# Shaping a minibinder against a cupin domain protein

The target is an (S)-ureidoglycine aminohydrolase cupin domain-containing protein from Aliiroseovarius, and the sequence used may be just one domain of it. The site is a surface built mainly from β-strands and their neighbouring loops.

Target sequence: MIPHVVDLSKTSDAKTSRRLADIPNCVVEGDPHQDIWVHSTSPDGKLTVGVWTSTPGKWHAFAGKEEYCYIVSGRCALIHEDGTRQEFTAGGSFFIPDGFKGFWEVIETTTKHFVIRDTKP

Starting minibinder, 92 residues: GVKITEDMTEDEVLDAFIRLAALAEDDPQIAAGEVHRIRELRREGDEEDREEIREALKRAIKRLEKARKRGKISDEEYEIVRRKLEEMAKKQ

Every structure and every gain or loss in binding described here is a computed prediction, untested by experiment. Each candidate is made from the best design so far, the incumbent, and compared with it. Substitutions always refer to the binder.

## Helices 2 and 3

Candidate 1. What does Q29L, early in helix 2, do to binding?

Result: Predicted binding is essentially unchanged. Gln29 lies against target Ile36, Trp52, Phe114 and Ile116 and hydrogen bonds to target Glu67 and Lys112. Leucine keeps the nonpolar contacts but cannot make those bonds, so they seem dispensable, or else offset by a better hydrophobic match. The starting design stays the incumbent.

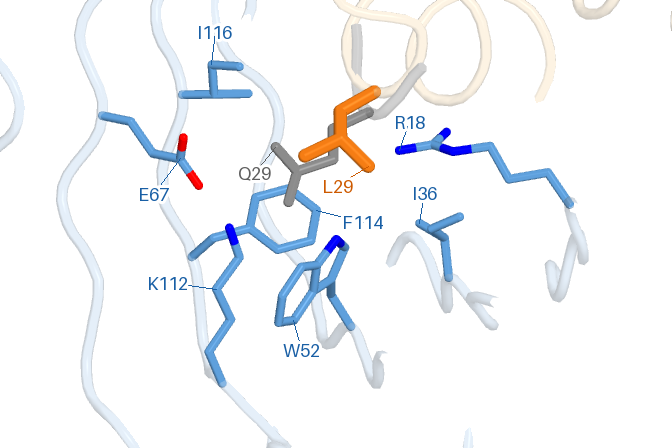
Q29L beside target Ile36, Trp52, Glu67, Lys112, Phe114 and Ile116, with the old side chain gray, the new one orange and target residues blue. In every panel, a dashed line is a polar contact in that particular model; the text goes by what most predictions agree on, which may be fewer bonds.

Candidate 2. How does R50A, in helix 3, fare?

Result: Predicted binding stays about the same. Neither arginine nor alanine makes lasting contact with the target, and the substitution is not kept.

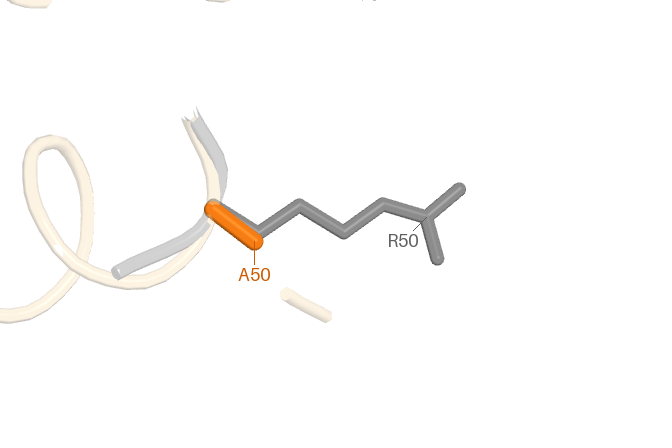
R50A, with no target residue near enough to draw.

Candidate 3. What follows from I30Y/R59K/K66E, across helices 2 and 3?

Result: Predicted binding is greatly reduced, and the binder cannot be placed reliably. In the incumbent, Ile30 rests on target Ile116 and Asp118, Arg59 hydrogen bonds to the backbone of target Pro43 and Asp44, and Lys66 only grazes target Pro121. Tyrosine may be too bulky, or lysine a poor stand-in for arginine, but the effects cannot be separated. All are dropped.

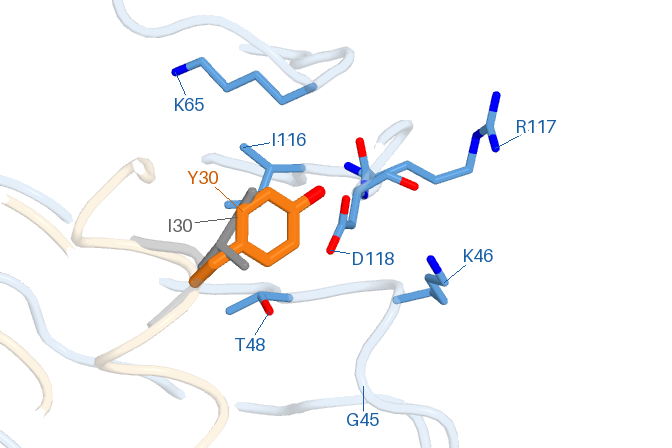
I30Y near target Thr48, Lys65, Ile116 and Asp118.

## Helix 1 and the following loop

Candidate 4. What comes of A22L, in helix 1?

Result: Predicted binding is effectively unchanged. Leucine keeps alanine's contact with target Ile23 and also reaches target Arg18, while binder Ile18 loses its hold on target Thr16. Gain and loss may cancel, and Ala22 stays.

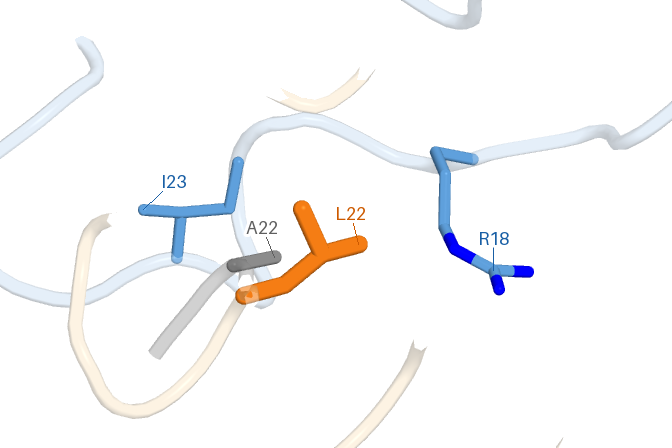
A22L next to target Arg18 and Ile23.

Candidate 5. How does L23M/E25N/E34D, in helix 1, the loop and helix 2, compare?

Result: The candidate is level with the incumbent in predicted binding. Met23 meets target Pro24 as leucine does. Asn25 skims target Phe62, like the glutamate it replaces, and Ala63, while position 34 still only brushes target Gly45. Little changes at these positions, and none of the substitutions is kept.

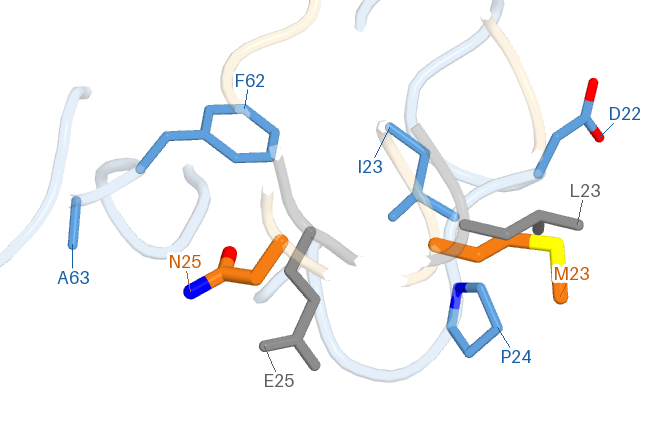
L23M and E25N with target Asp22, Ile23, Pro24, Phe62 and Ala63.

Candidate 6. What is the effect of E25Y, in the loop?

Result: Predicted binding is improved, and this becomes the incumbent. Both glutamate and tyrosine make only glancing contact with target Phe62, so the contacts do not explain the gain. An aromatic ring may suit that nonpolar neighbour better than the charged or polar side chains tried so far.

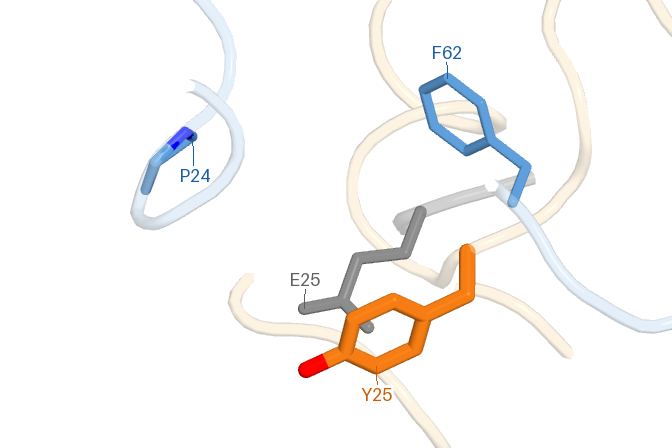
E25Y near target Pro24 and Phe62.

## Across the three helices

Candidate 7. What happens with I30Y/R63Y/K72R, in helix 2, helix 3 and a later loop?

Result: Predicted binding is sharply reduced, with no trustworthy pose, and the incumbent stands. The substitutions replace Ile30, which sits on target Ile116 and Asp118, Arg63, which forms a salt bridge with that aspartate, and Lys72, which brushes target Asn25. I30Y is shared with candidate 3, which suggests crowding at position 30, although it is never tested alone.

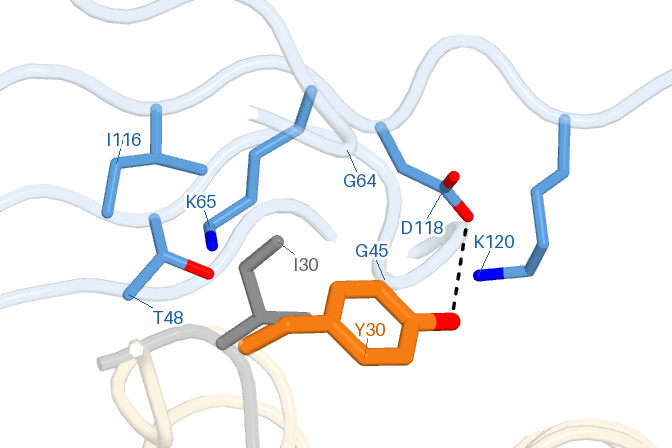
I30Y among target Thr48, Lys65, Ile116, Asp118 and Lys120.

Candidate 8. How does I18T, in helix 1, turn out?

Result: Predicted binding is about the same. Isoleucine lightly touches target Thr16 and Arg18, and the smaller threonine brushes only Arg18. There is apparently little to lose here, and Ile18 stays.

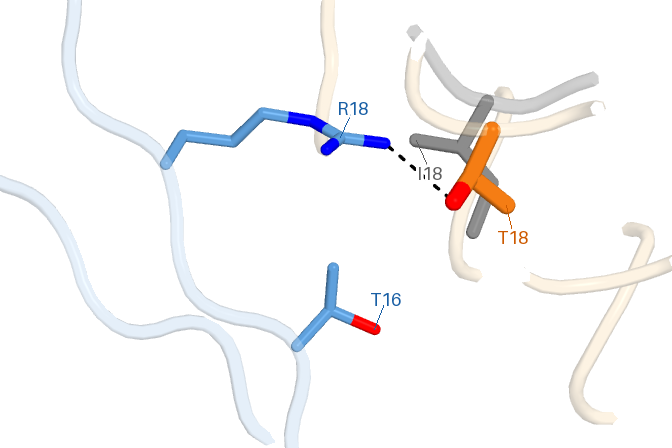
I18T beside target Thr16 and Arg18.

Candidate 9. What does E44Q, late in helix 2, do?

Result: It leaves predicted binding essentially unchanged. Either side chain just reaches target Met1, so the charge seems unimportant. Glu44 remains.

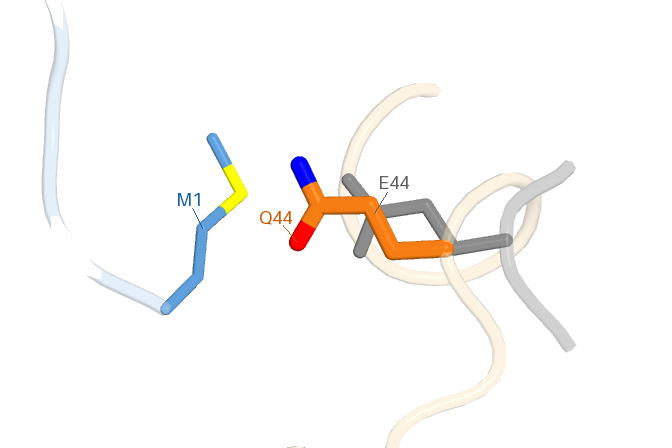
E44Q next to target Met1.

## Helix 2 and its approach

Candidate 10. What follows from A22S/P28W/Q29P, in helices 1 and 2?

Result: Predicted binding is improved, and all three substitutions carry forward. Pro28 touches target Arg18 and Phe62, whereas Trp28 spreads across target Thr16, Ser17, Arg18, Gln34, Asp35 and Ile36 and hydrogen bonds to Thr16. Pro29 retains glutamine's contacts with target Ile36, Phe114 and Ile116, and proline suits a helix's first turn. Position 22 trades contact with target Ile23 for a backbone hydrogen bond to target Arg18.

Nearby, binder Tyr25 settles onto target Phe62, and the salt bridge to target Lys65 passes from binder Asp27 to Asp26. The broad tryptophan ring is a plausible source of the gain, but no substitution is isolated.

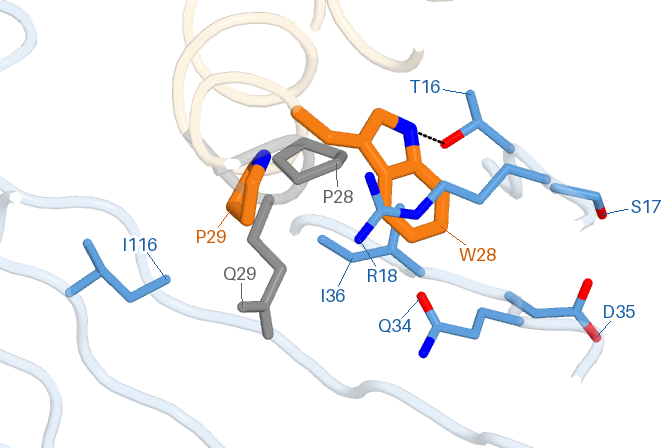
Q29P and P28W against target Thr16, Ser17, Arg18, Gln34, Asp35, Ile36 and Ile116.

Candidate 11. How does W28H/R59Y/K72E, in helix 2, helix 3 and the later loop, fare?

Result: Predicted binding is reduced, so the incumbent stays. His28 keeps the hydrogen bond to target Thr16 but no longer covers target Ser17, Gln34 or Asp35. Tyr59 still touches target Asp44 but lacks arginine's bonds to the target backbone, and Glu72 gives up lysine's contact with target Pro24. Any of these losses could contribute.

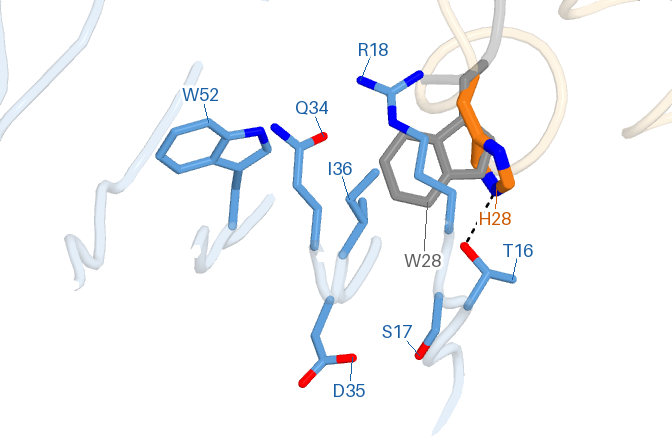
W28H with target Thr16, Ser17, Arg18, Gln34, Asp35 and Ile36.

Candidate 12. What comes of H36W, midway along helix 2?

Result: Predicted binding is heavily reduced, and no dependable pose emerges. His36 lies against target Val38. As this is the only substitution, the likely reading is that the larger ring does not fit where the helix meets the strand. His36 stays.

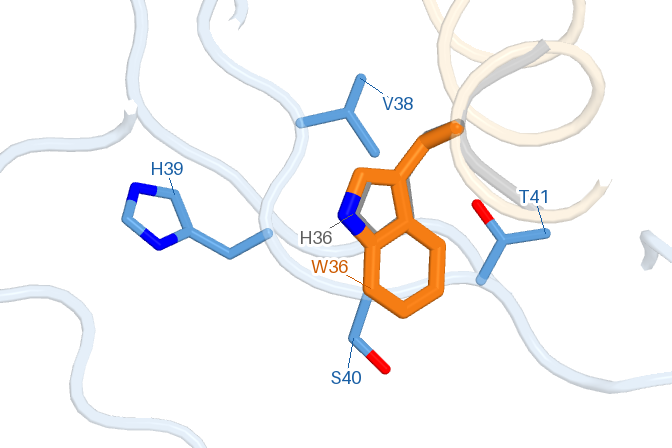
H36W, superimposed on the incumbent's pose, near target Val38, His39, Ser40 and Thr41.

Candidate 13. What is the effect of D26M, in the loop before helix 2?

Result: Predicted binding is improved, giving a new incumbent. Asp26 holds target Lys65 by a salt bridge and a backbone hydrogen bond, while Met26 has no stable target contact, so this position's own contacts do not explain the gain. Elsewhere, binder Asp27 pairs with target Lys120, His36 meets target Ala14 and Glu40 meets target Met1, though Trp28 and Ser22 each lose a hydrogen bond. A shift in how the binder sits may be responsible.

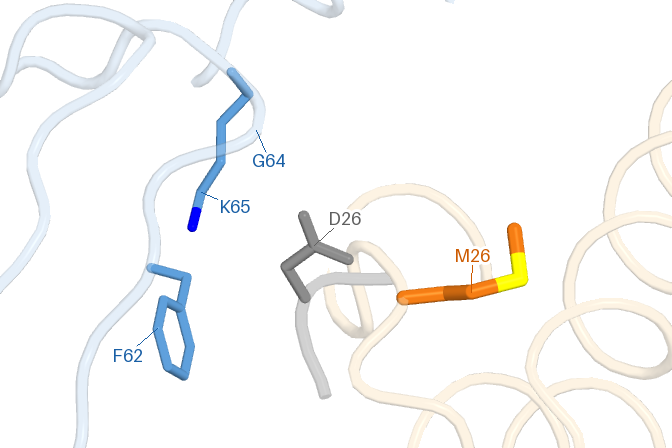
D26M near target Phe62, Gly64 and Lys65.

Candidate 14. What happens with S22A/L23G/G33K, in helices 1 and 2?

Result: Predicted binding is greatly reduced, the pose becomes uncertain, and the candidate is discarded. In the incumbent, Ser22 hydrogen bonds to target Arg18, Leu23 skims target Asp22 and Ile23, and Gly33 comes close enough to target Thr41 for a backbone hydrogen bond. Lysine may obstruct that approach, though a new glycine could also loosen helix 1.

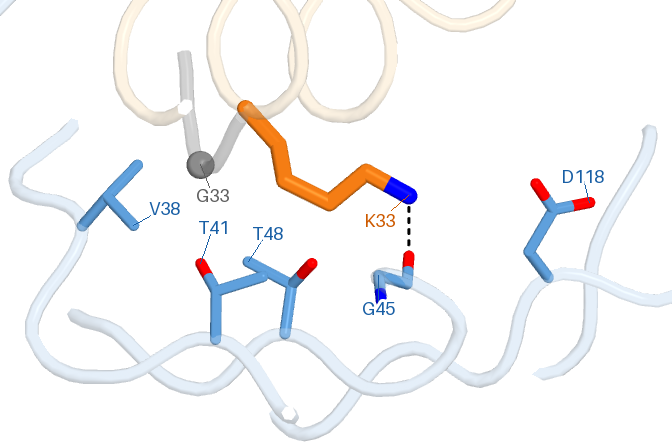
G33K among target Val38, Thr41, Gly45, Thr48 and Asp118.

## Helix 3 and the first loop

Candidate 15. How does E55R, in helix 3, compare?

Result: Predicted binding is practically unchanged. Neither residue engages the target consistently, which probably explains why reversing the charge matters so little. Glu55 is retained.

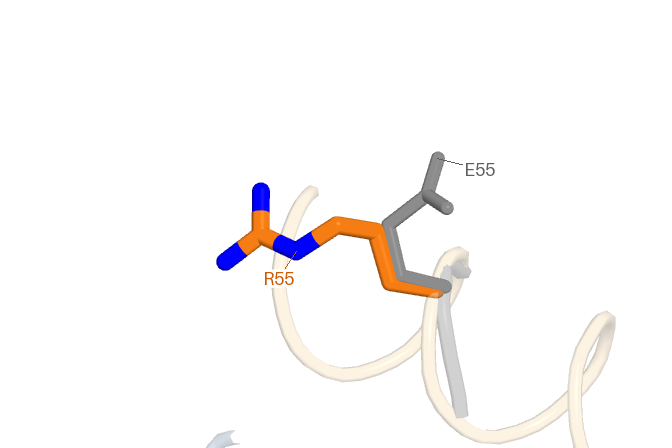
E55R, with no target residue within drawing range.

Candidate 16. What does M26D/A56F/A67M, in the loop and helix 3, do?

Result: Predicted binding is improved, and this candidate takes over as incumbent. The restored Asp26 forms a salt bridge with target Lys65, hydrogen bonds to the backbone of target Gly64 and touches target Phe62 and Ala63. Phe56 reaches target Thr41, Pro43 and Gly45, a loop surface suited to a flat ring and untouched by alanine. Position 67 stays clear of the target. Because removing Asp26 helps in candidate 13, its value may depend on context, or the gain may come from the other substitutions.

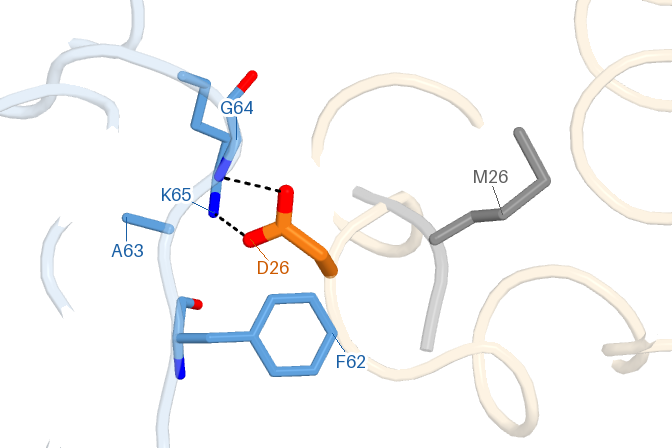
M26D beside target Phe62, Ala63, Gly64 and Lys65.

Candidate 17. What follows from Y25F/D26I/R63Y, in the loop and helix 3?

Result: Predicted binding is much reduced, and the incumbent holds. By now Tyr25 nestles among target Ile23, Cys26, Trp59, Ala61 and Phe62, with a hydrogen bond to Trp59 and a backbone one to target Arg18. Phe25, lacking the hydroxyl, keeps some packing but neither bond. Ile26 retains only the contact with target Phe62, and Tyr63 forfeits the salt bridge to target Asp118. These polar losses probably add up, but their shares are unknown.

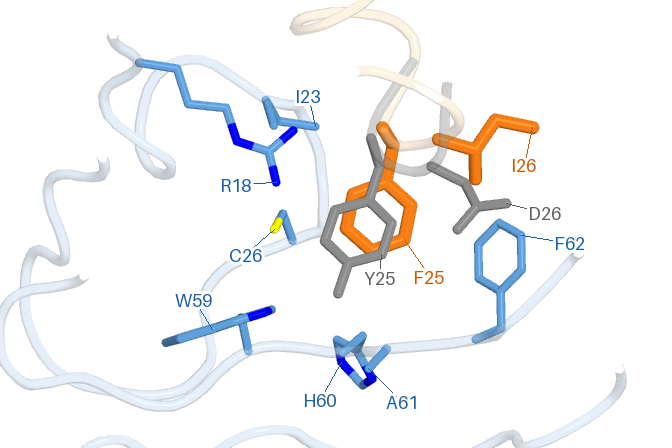
Y25F and D26I with target Arg18, Ile23, Cys26, Trp59, His60, Ala61 and Phe62.

## The whole interface

The best design is candidate 16, which differs from the start by A22S/E25Y/P28W/Q29P/A56F/A67M. Its predicted binding is greatly improved over the start, and its interface is modelled with confidence.

Final sequence: GVKITEDMTEDEVLDAFIRLASLAYDDWPIAAGEVHRIRELRREGDEEDREEIREFLKRAIKRLEKMRKRGKISDEEYEIVRRKLEEMAKKQ

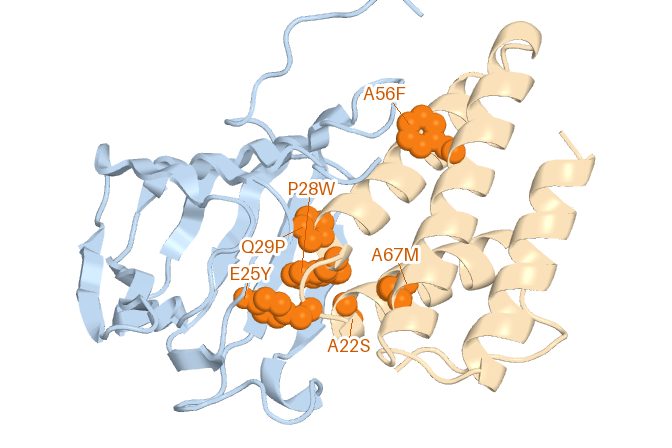
The final complex, with the target pale blue, the binder pale orange and side chains that differ from the start as orange spheres.

The predictions favor aromatic side chains at particular binder positions: tyrosine at 25 beside target Trp59 and Phe62, tryptophan at 28 across the strands bearing target Thr16 and Ile36, and phenylalanine at 56 on target Pro43. Only the tyrosine is supported by a lone substitution. Between these anchors, compact residues appear to fit, with Pro29 and Ile30 against target Ile116, Gly33 at target Thr41 and His36 on target Val38.

The favored polar contacts join binder Ser22 to target Arg18, Arg59 to the backbone of target Asp44, and Arg63 to target Asp118. Binder Asp26 pairs with target Lys65, though its worth seems to depend on its surroundings.

The predictions argue against tryptophan at 36 and, less directly, against bulk at 30 or 33 and replacing the arginines at 59 and 63. The substitutions tried at 18, 44, 50 and 55 make little difference to predicted binding.